# Antibody recognition of an ASCH domain-containing protein

The target is an ASCH domain-containing protein from Desulfovibrionaceae.

Target sequence (residues cited without a prefix): MEIKALSVRQPFASQIVIGEKTIEWRSKPFNWRGPLVICASKSAIIELDNGKRLPVGVALGIVDVVGCRPMTRKDLVAACCEDYEDEMYGFAWELVSPREVVPVPVKGIVAPWPWRGPELTLCPGWHDRNVLDD

Starting antibody Fv (heavy chain H: and light chain L:, each numbered sequentially): VH: QVQLVQSGAEVKKPGASVKVSCKASGYDFTYYLINWVRQAPGQGLEWMGWINIEIGKTNYAQKVQGRVTMTADTSTSTAYMDLRSLRSDDTAVYYCARANPYRRRLSFPVWGQGTTVTVSS VL: DIVMTQTPLSLSVTPGQPASISCKSSQSLLDSRGNNLFYWYLQKPGQPPQLLIYKVSKRKSGVPDRFSGSGSGTDFTLKISRVEAEDVGIYYCMQALRRTFTFGQGTKVEIK

In silico complex, binder last:
Amino acid sequence: MEIKALSVRQPFASQIVIGEKTIEWRSKPFNWRGPLVICASKSAIIELDNGKRLPVGVALGIVDVVGCRPMTRKDLVAACCEDYEDEMYGFAWELVSPREVVPVPVKGIVAPWPWRGPELTLCPGWHDRNVLDD
Amino acid sequence: QVQLVQSGAEVKKPGASVKVSCKASGYDFTYYLINWVRQAPGQGLEWMGWINIEIGKTNYAQKVQGRVTMTADTSTSTAYMDLRSLRSDDTAVYYCARANPYRRRLSFPVWGQGTTVTVSS
Amino acid sequence: DIVMTQTPLSLSVTPGQPASISCKSSQSLLDSRGNNLFYWYLQKPGQPPQLLIYKVSKRKSGVPDRFSGSGSGTDFTLKISRVEAEDVGIYYCMQALRRTFTFGQGTKVEIK
């Protein structure tokens, strides 16, 4: 069983794994269908109003890629990208079944790669307990 | 330490323009929003607009739409608010405030010290 | 436009006594995920505003537990269980629905 990984900057990585972001907007199409490990890149350091930071440099969760199609304006809310409507290019990768994991350190890699990291442990509610204080 | 340091006080005549600067330090300037909020003497807070630094997208309050331009310079980590066609009721303290790009955390936890703009004939 | 209405606009309190501030919005502040996009700020004399309460009821780090926020939808309340001299200033509520922001008129809290 092959599992792919994707590096995503914050806040989008966290939004994917907690189910807020169900569309990943990319310039290129993605023909892979199956489990995708979402890894938070180090490129954006986001400190929340409670003083905590969104995690970076770690695998955060897993989603299933179930589709890919041209991006439309109707996808902006699901992509958490309402500010970006003037840049309507590329493809909407359709994501379902978000599931958080115990974070595992990773080195950032450009665009999807085979997951060769350790076995991931599901950890429902990780963001609520550790970052969001919900 | 996260800081927003604003330019000094300005005195202007009606019809002139003012440009207030807001220099950020201690955080990743590109990936946050800068909001501008003003406060007339003895009055409450009035939101003027925001700029998304990364892409330069702006959203202005309707009351100032057409007279305000918000910009940023990532090389100097500085945001700017330019208000044109000044009127006496534009006399206020102008604040910049950092907002989080995360939709569930839209509060303003960090504020600049304020810039007093006085518009008088 | 969402209107935020605070009551009272001015409050004179004997030290050690409780205070309560109401903020009502002209429309519900619940987003599609059930979050109330509602916040409280304190502006002490001569200072910029500072964040006090986020997400209706969550105290920012360093805010004393005598401050509590509550409410949902259109009706929100800030309570101070025992007012102290350092609590003097103007309290503002704020809404953030649709990434546009509106403040209430402010409530000035003074020590009697």

All structures and effects here are predicted rather than measured, with each outcome resting on a computed interface score.

## The heavy-chain loops and their light-chain neighbours

Round 1 makes H:P101→N, H:R105→Y and H:P109→A in CDR-H3, and the result scores above the starting design, becoming the reference for subsequent replacements. H:N101 trades proline's packing against I46 for a hydrogen bond to D83, while H:A109 hardly reaches D49. H:Y105 gives up salt bridges with D49 and D134 but still lies against L48, D49 and L132 and bonds to the L132 backbone. A ring may suit these leucines, although this round alone cannot assign credit.

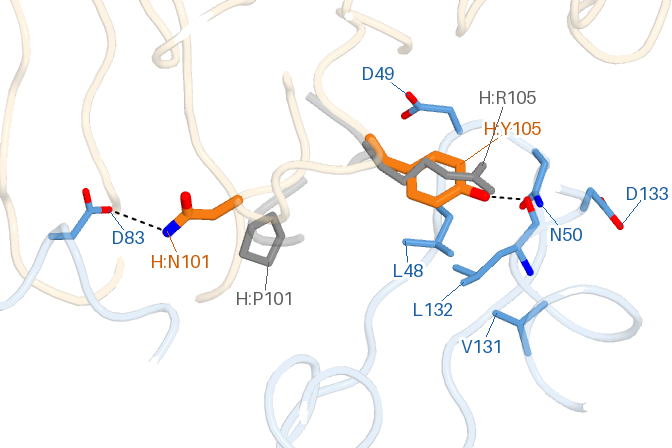
H:R105→Y and H:P101→N near L48, D49, D83 and L132, with old side chains gray, new ones orange and target residues blue. Here and below, any dashes link polar atoms that lie close in one sampled model; the text follows the consensus of the predictions, so the two can differ.

Round 2 combines H:Y31→R, H:N101→W and L:R33→H, and is far inferior to the reference by the score. Where H:Y31 rests against R9 and A44, arginine meets I46 and brings a probably unfavorable positive charge close to R9. H:W101 exchanges the D83 hydrogen bond for contact with P11 and F12, and L:H33 stays against E20, adding a bond to its backbone.

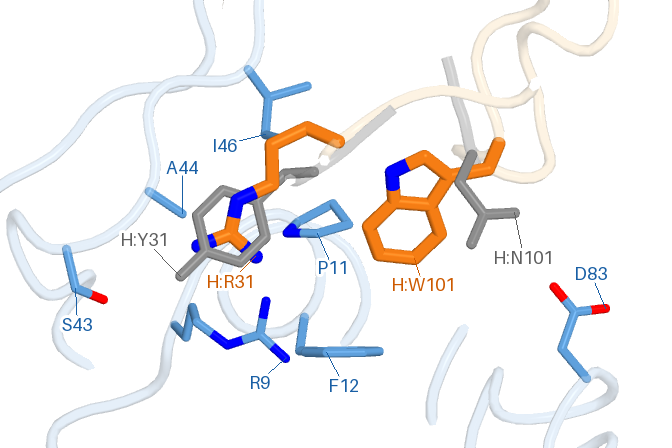
H:Y31→R and H:N101→W, shown with R9, P11, F12, I46 and D83.

In round 3, H:R104→L, H:Y105→N and L:R33→W are together expected to hurt greatly. Leucine cannot keep the salt bridge from H:R104 to E20, and L:W33 leaves E20 for V77. H:N105 hydrogen-bonds to D49 but no longer covers L48 and L132, a loss of nonpolar contact that may contribute.

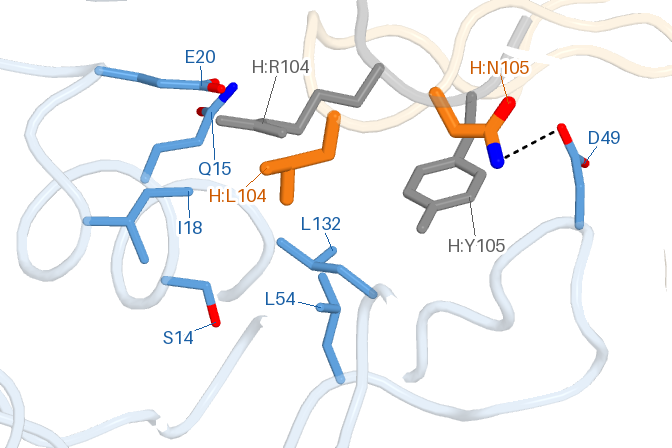
H:Y105→N and H:R104→L beside Q15, E20, D49 and L132.

## Along the I45–N50 loop and beyond

Round 4 tries H:Y32→N, H:Y105→N and the framework replacement L:Y54→L, scoring far below the reference. H:N32 loses tyrosine's hydrogen bond to the E47 backbone, H:N105 only grazes D49, and L:L54 gives up the packing against D49 and N50. The smaller side chains seem unable to reach a loop that the rings contact readily.

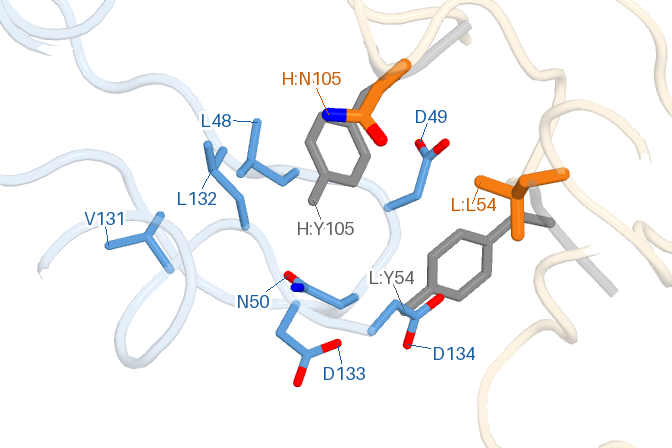
H:Y105→N and L:Y54→L with L48, D49, N50, L132 and D134.

Round 5 makes the single reversion H:Y105→R, which is inferior by the score. Tyrosine's packing on L48, D49 and L132 gives way to glancing contacts, and the starting design's salt bridges at this position do not return. In this background tyrosine is preferred, plausibly because a rigid ring covers the leucines better than a flexible, charged chain.

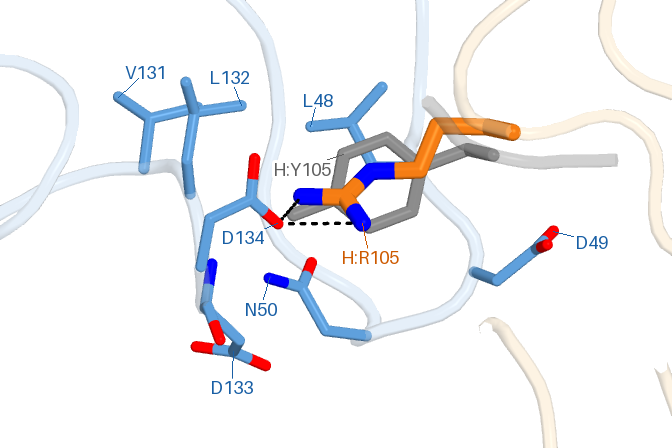
H:Y105→R amid L48, D49, L132, D133 and D134.

With H:Y32→N alone, round 6 scores far below the reference. This CDR-H1 position loses its bond to the E47 backbone and has no stable partner left. CDR-H3 also suffers, as H:N100 releases L48 and D49 and H:N101 releases D83. The tyrosine may therefore both hold the target loop and help position it against CDR-H3.

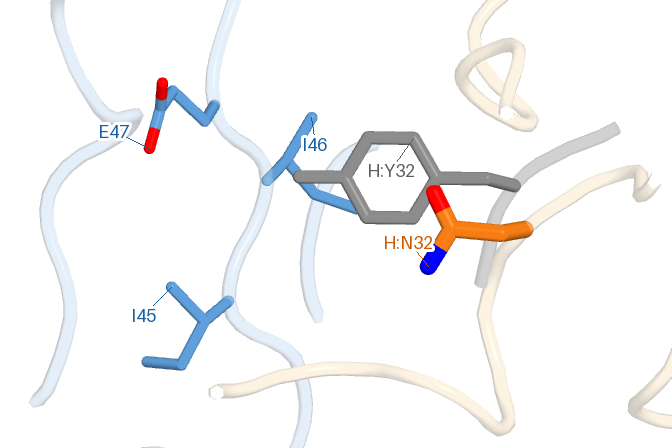
H:Y32→N next to I45, I46 and E47.

Round 7 introduces H:Y32→V, H:E54→T and H:Y102→H, a set expected to hurt severely. In the reference, H:Y32 bonds to the E47 backbone, and H:E54 of CDR-H2 pairs with R9 and bonds to Y84. H:Y102 sits among P11, Q15, E20 and L48, with a hydrogen bond to E20. The variant cannot be placed reliably on the target, so its contacts offer no explanation.

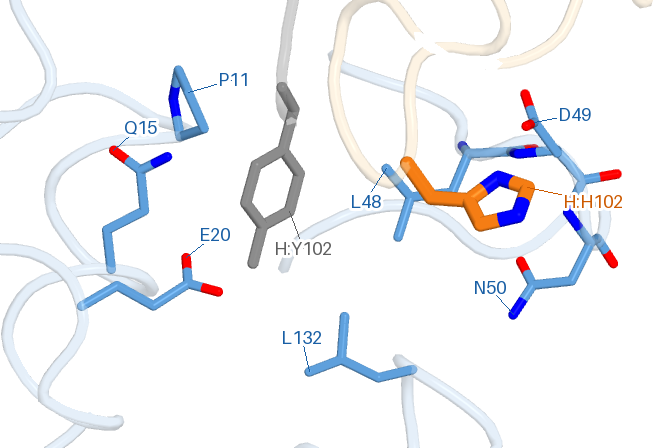
H:Y102→H near P11, Q15, E20 and L48, with the variant laid onto the earlier design's pose.

The replacements of round 8, H:N100→G, H:R104→Y and H:Y105→R, prove far inferior by the score. Glycine loses the hold of H:N100 on the E47 backbone, L48 and D49, and H:Y104 touches E20 without a salt bridge. H:R105 leaves L132, bonding to the E47 backbone and pairing with D49, which apparently does not compensate.

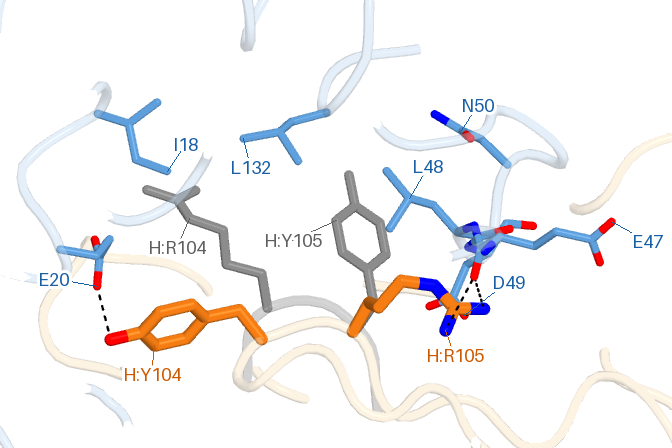
H:Y105→R and H:R104→Y with E20, E47, L48, D49 and L132.

Round 9 brings together H:Y31→I, H:Y32→F and H:Y105→R, and falls far below the reference. H:I31 keeps A44 but exchanges R9 for I46, while H:R105 merely brushes L132 and D134. H:F32 leans on I46 and lacks the hydroxyl for bonding to the E47 backbone, which H:N100 also releases. Nonpolar contact may be a poor substitute for those bonds, though the accompanying replacements obscure the hydroxyl's own contribution.

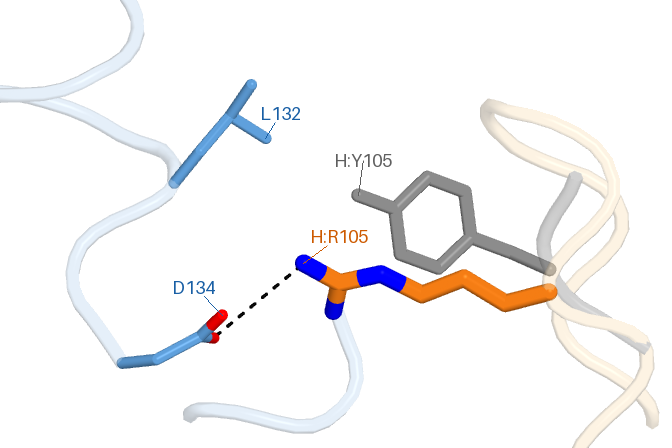
H:Y105→R near L132 and D134, with the old binder laid onto the new pose.

## CDR-H3 between E20, D49 and the target's C-terminus

Round 10 makes H:R104→S, which is superior by the score and becomes the new reference. Serine gives up the E20 salt bridge and makes no lasting target contact. However, neighbouring H:R103 gains packing against L132 and a salt bridge with D134, and H:K57 pairs with D83. The benefit seems indirect: removing one of two adjacent arginines may let the other settle among the acidic residues.

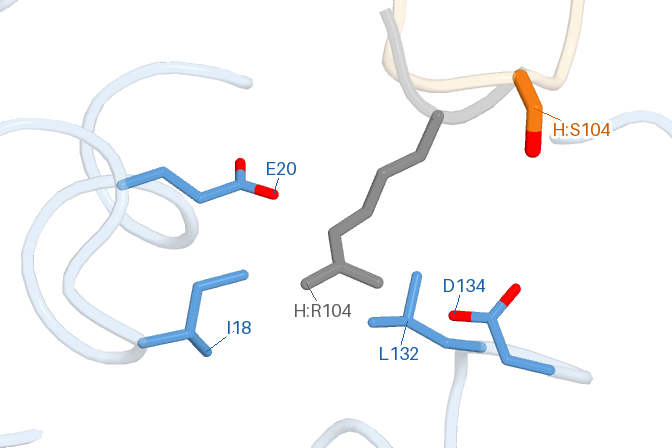
H:R104→S, shown with I18, E20, L132 and D134.

In round 11, H:N100→P, H:R103→Y and L:N35→Y score far below this reference. Proline cannot supply asparagine's hydrogen bonds to E47 and D49. H:Y103 lies against I18, E20 and L132 but forfeits the salt bridges with E20 and D134. L:Y35 swaps a faint contact with D134 for a bond to D128. The antibody also shifts on the target, making the causes hard to separate.

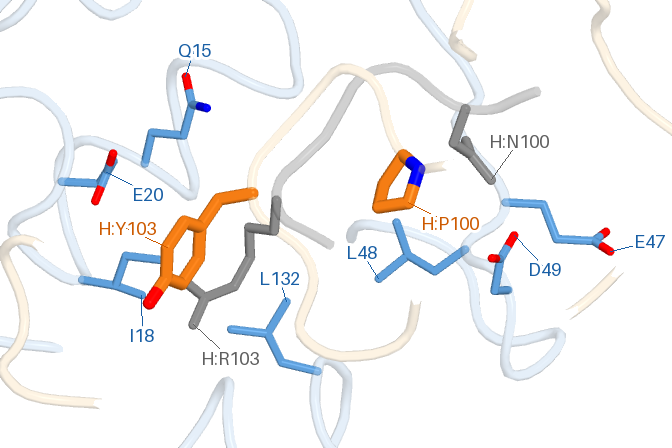
H:R103→Y and H:N100→P among I18, E20, E47, D49 and L132.

Round 12 tests H:N100→K by itself, and it is expected to hurt greatly. The compact amide of asparagine bonds to the E47 backbone and D49 while the residue rests against L48. Lysine might seem a match for acidic D49, but it may be too long to reproduce that arrangement. No dependable placement of the variant emerges to confirm this.

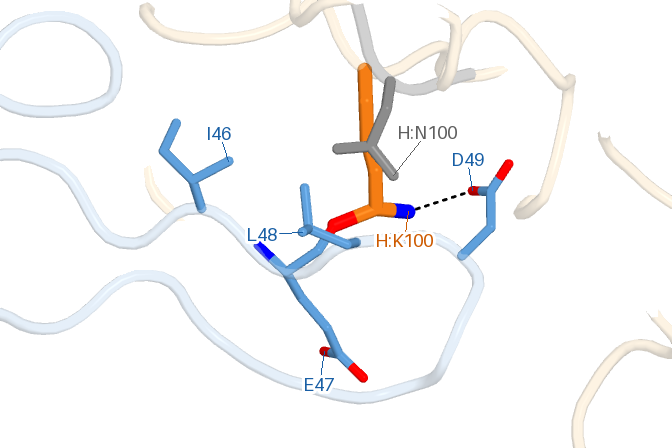
H:N100→K beside I46, E47, L48 and D49.

Round 13 combines H:N100→P, H:Y105→L and H:F108→T, with a far inferior score. In a shifted pose, H:P100 touches L48 and D49 without hydrogen bonds. H:L105 contacts L48 and N50 but loses tyrosine's reach to L132 and D133. H:T108 gains a backbone bond to D49 where phenylalanine has no stable contact, apparently too little to offset the losses.

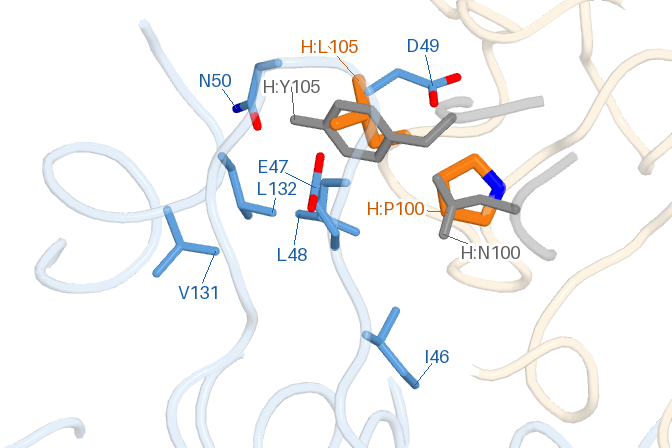
H:Y105→L and H:N100→P with E47, L48, D49, N50 and L132.

In round 14, H:S107→T scores below the reference. Serine bonds to D49 through both backbone and side chain, whereas threonine keeps only the side-chain bond. H:D28 also loses I45 and H:Y31 loses R9, although new contacts appear, including a salt bridge from H:R98 to D49. The extra methyl group may disturb a close fit.

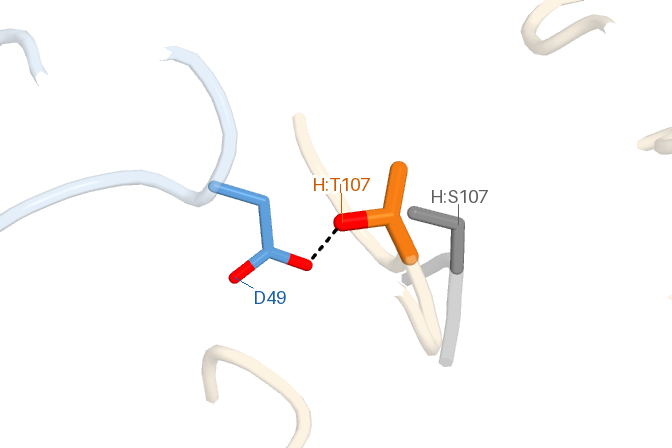
H:S107→T at D49, with the old binder laid onto the new pose.

## The interface as a whole

The best design by the score is that of round 10, carrying H:P101→N, H:R104→S, H:R105→Y and H:P109→A.

Its sequence is: VH: QVQLVQSGAEVKKPGASVKVSCKASGYDFTYYLINWVRQAPGQGLEWMGWINIEIGKTNYAQKVQGRVTMTADTSTSTAYMDLRSLRSDDTAVYYCARANNYRSYLSFAVWGQGTTVTVSS VL: DIVMTQTPLSLSVTPGQPASISCKSSQSLLDSRGNNLFYWYLQKPGQPPQLLIYKVSKRKSGVPDRFSGSGSGTDFTLKISRVEAEDVGIYYCMQALRRTFTFGQGTKVEIK

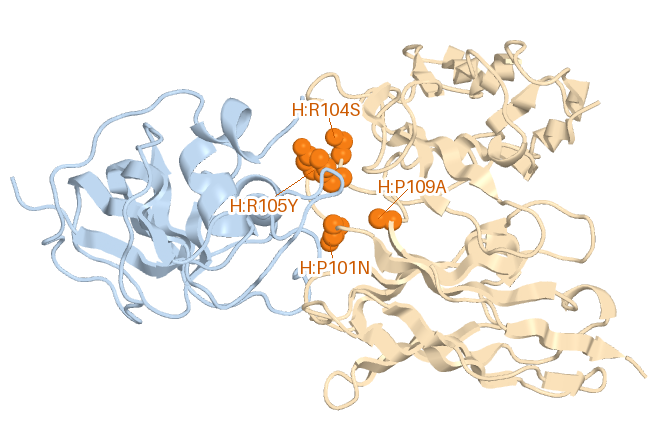
The final complex, with the target pale blue, the binder pale orange and side chains that differ from the start as orange spheres.

The predictions favor a binder that holds the I45–N50 loop with well-placed hydrogen bonds: tyrosine at H:32 for the E47 backbone, asparagine at H:100 for E47 and D49, and serine at H:107 for D49. They also favor tyrosine at H:105, spanning L48 and L132, and serine over arginine at H:104. Single replacements support each of these choices.

The modelled interface also pairs H:R103 with E20 and D134 and H:E54 with R9, and packs the rings of H:Y31 near R9 and H:Y102 near P11. These positions change only in combination, so their individual worth is less certain.

The predictions argue against shrinking the contacting tyrosines, replacing the amide at H:100, branching the side chain at H:107 and, more tentatively, placing a positive charge beside R9. Although the site is rich in acidic residues, neutral side chains score above the positive ones tried at H:100, H:104 and H:105, suggesting that fit matters more there than added charge.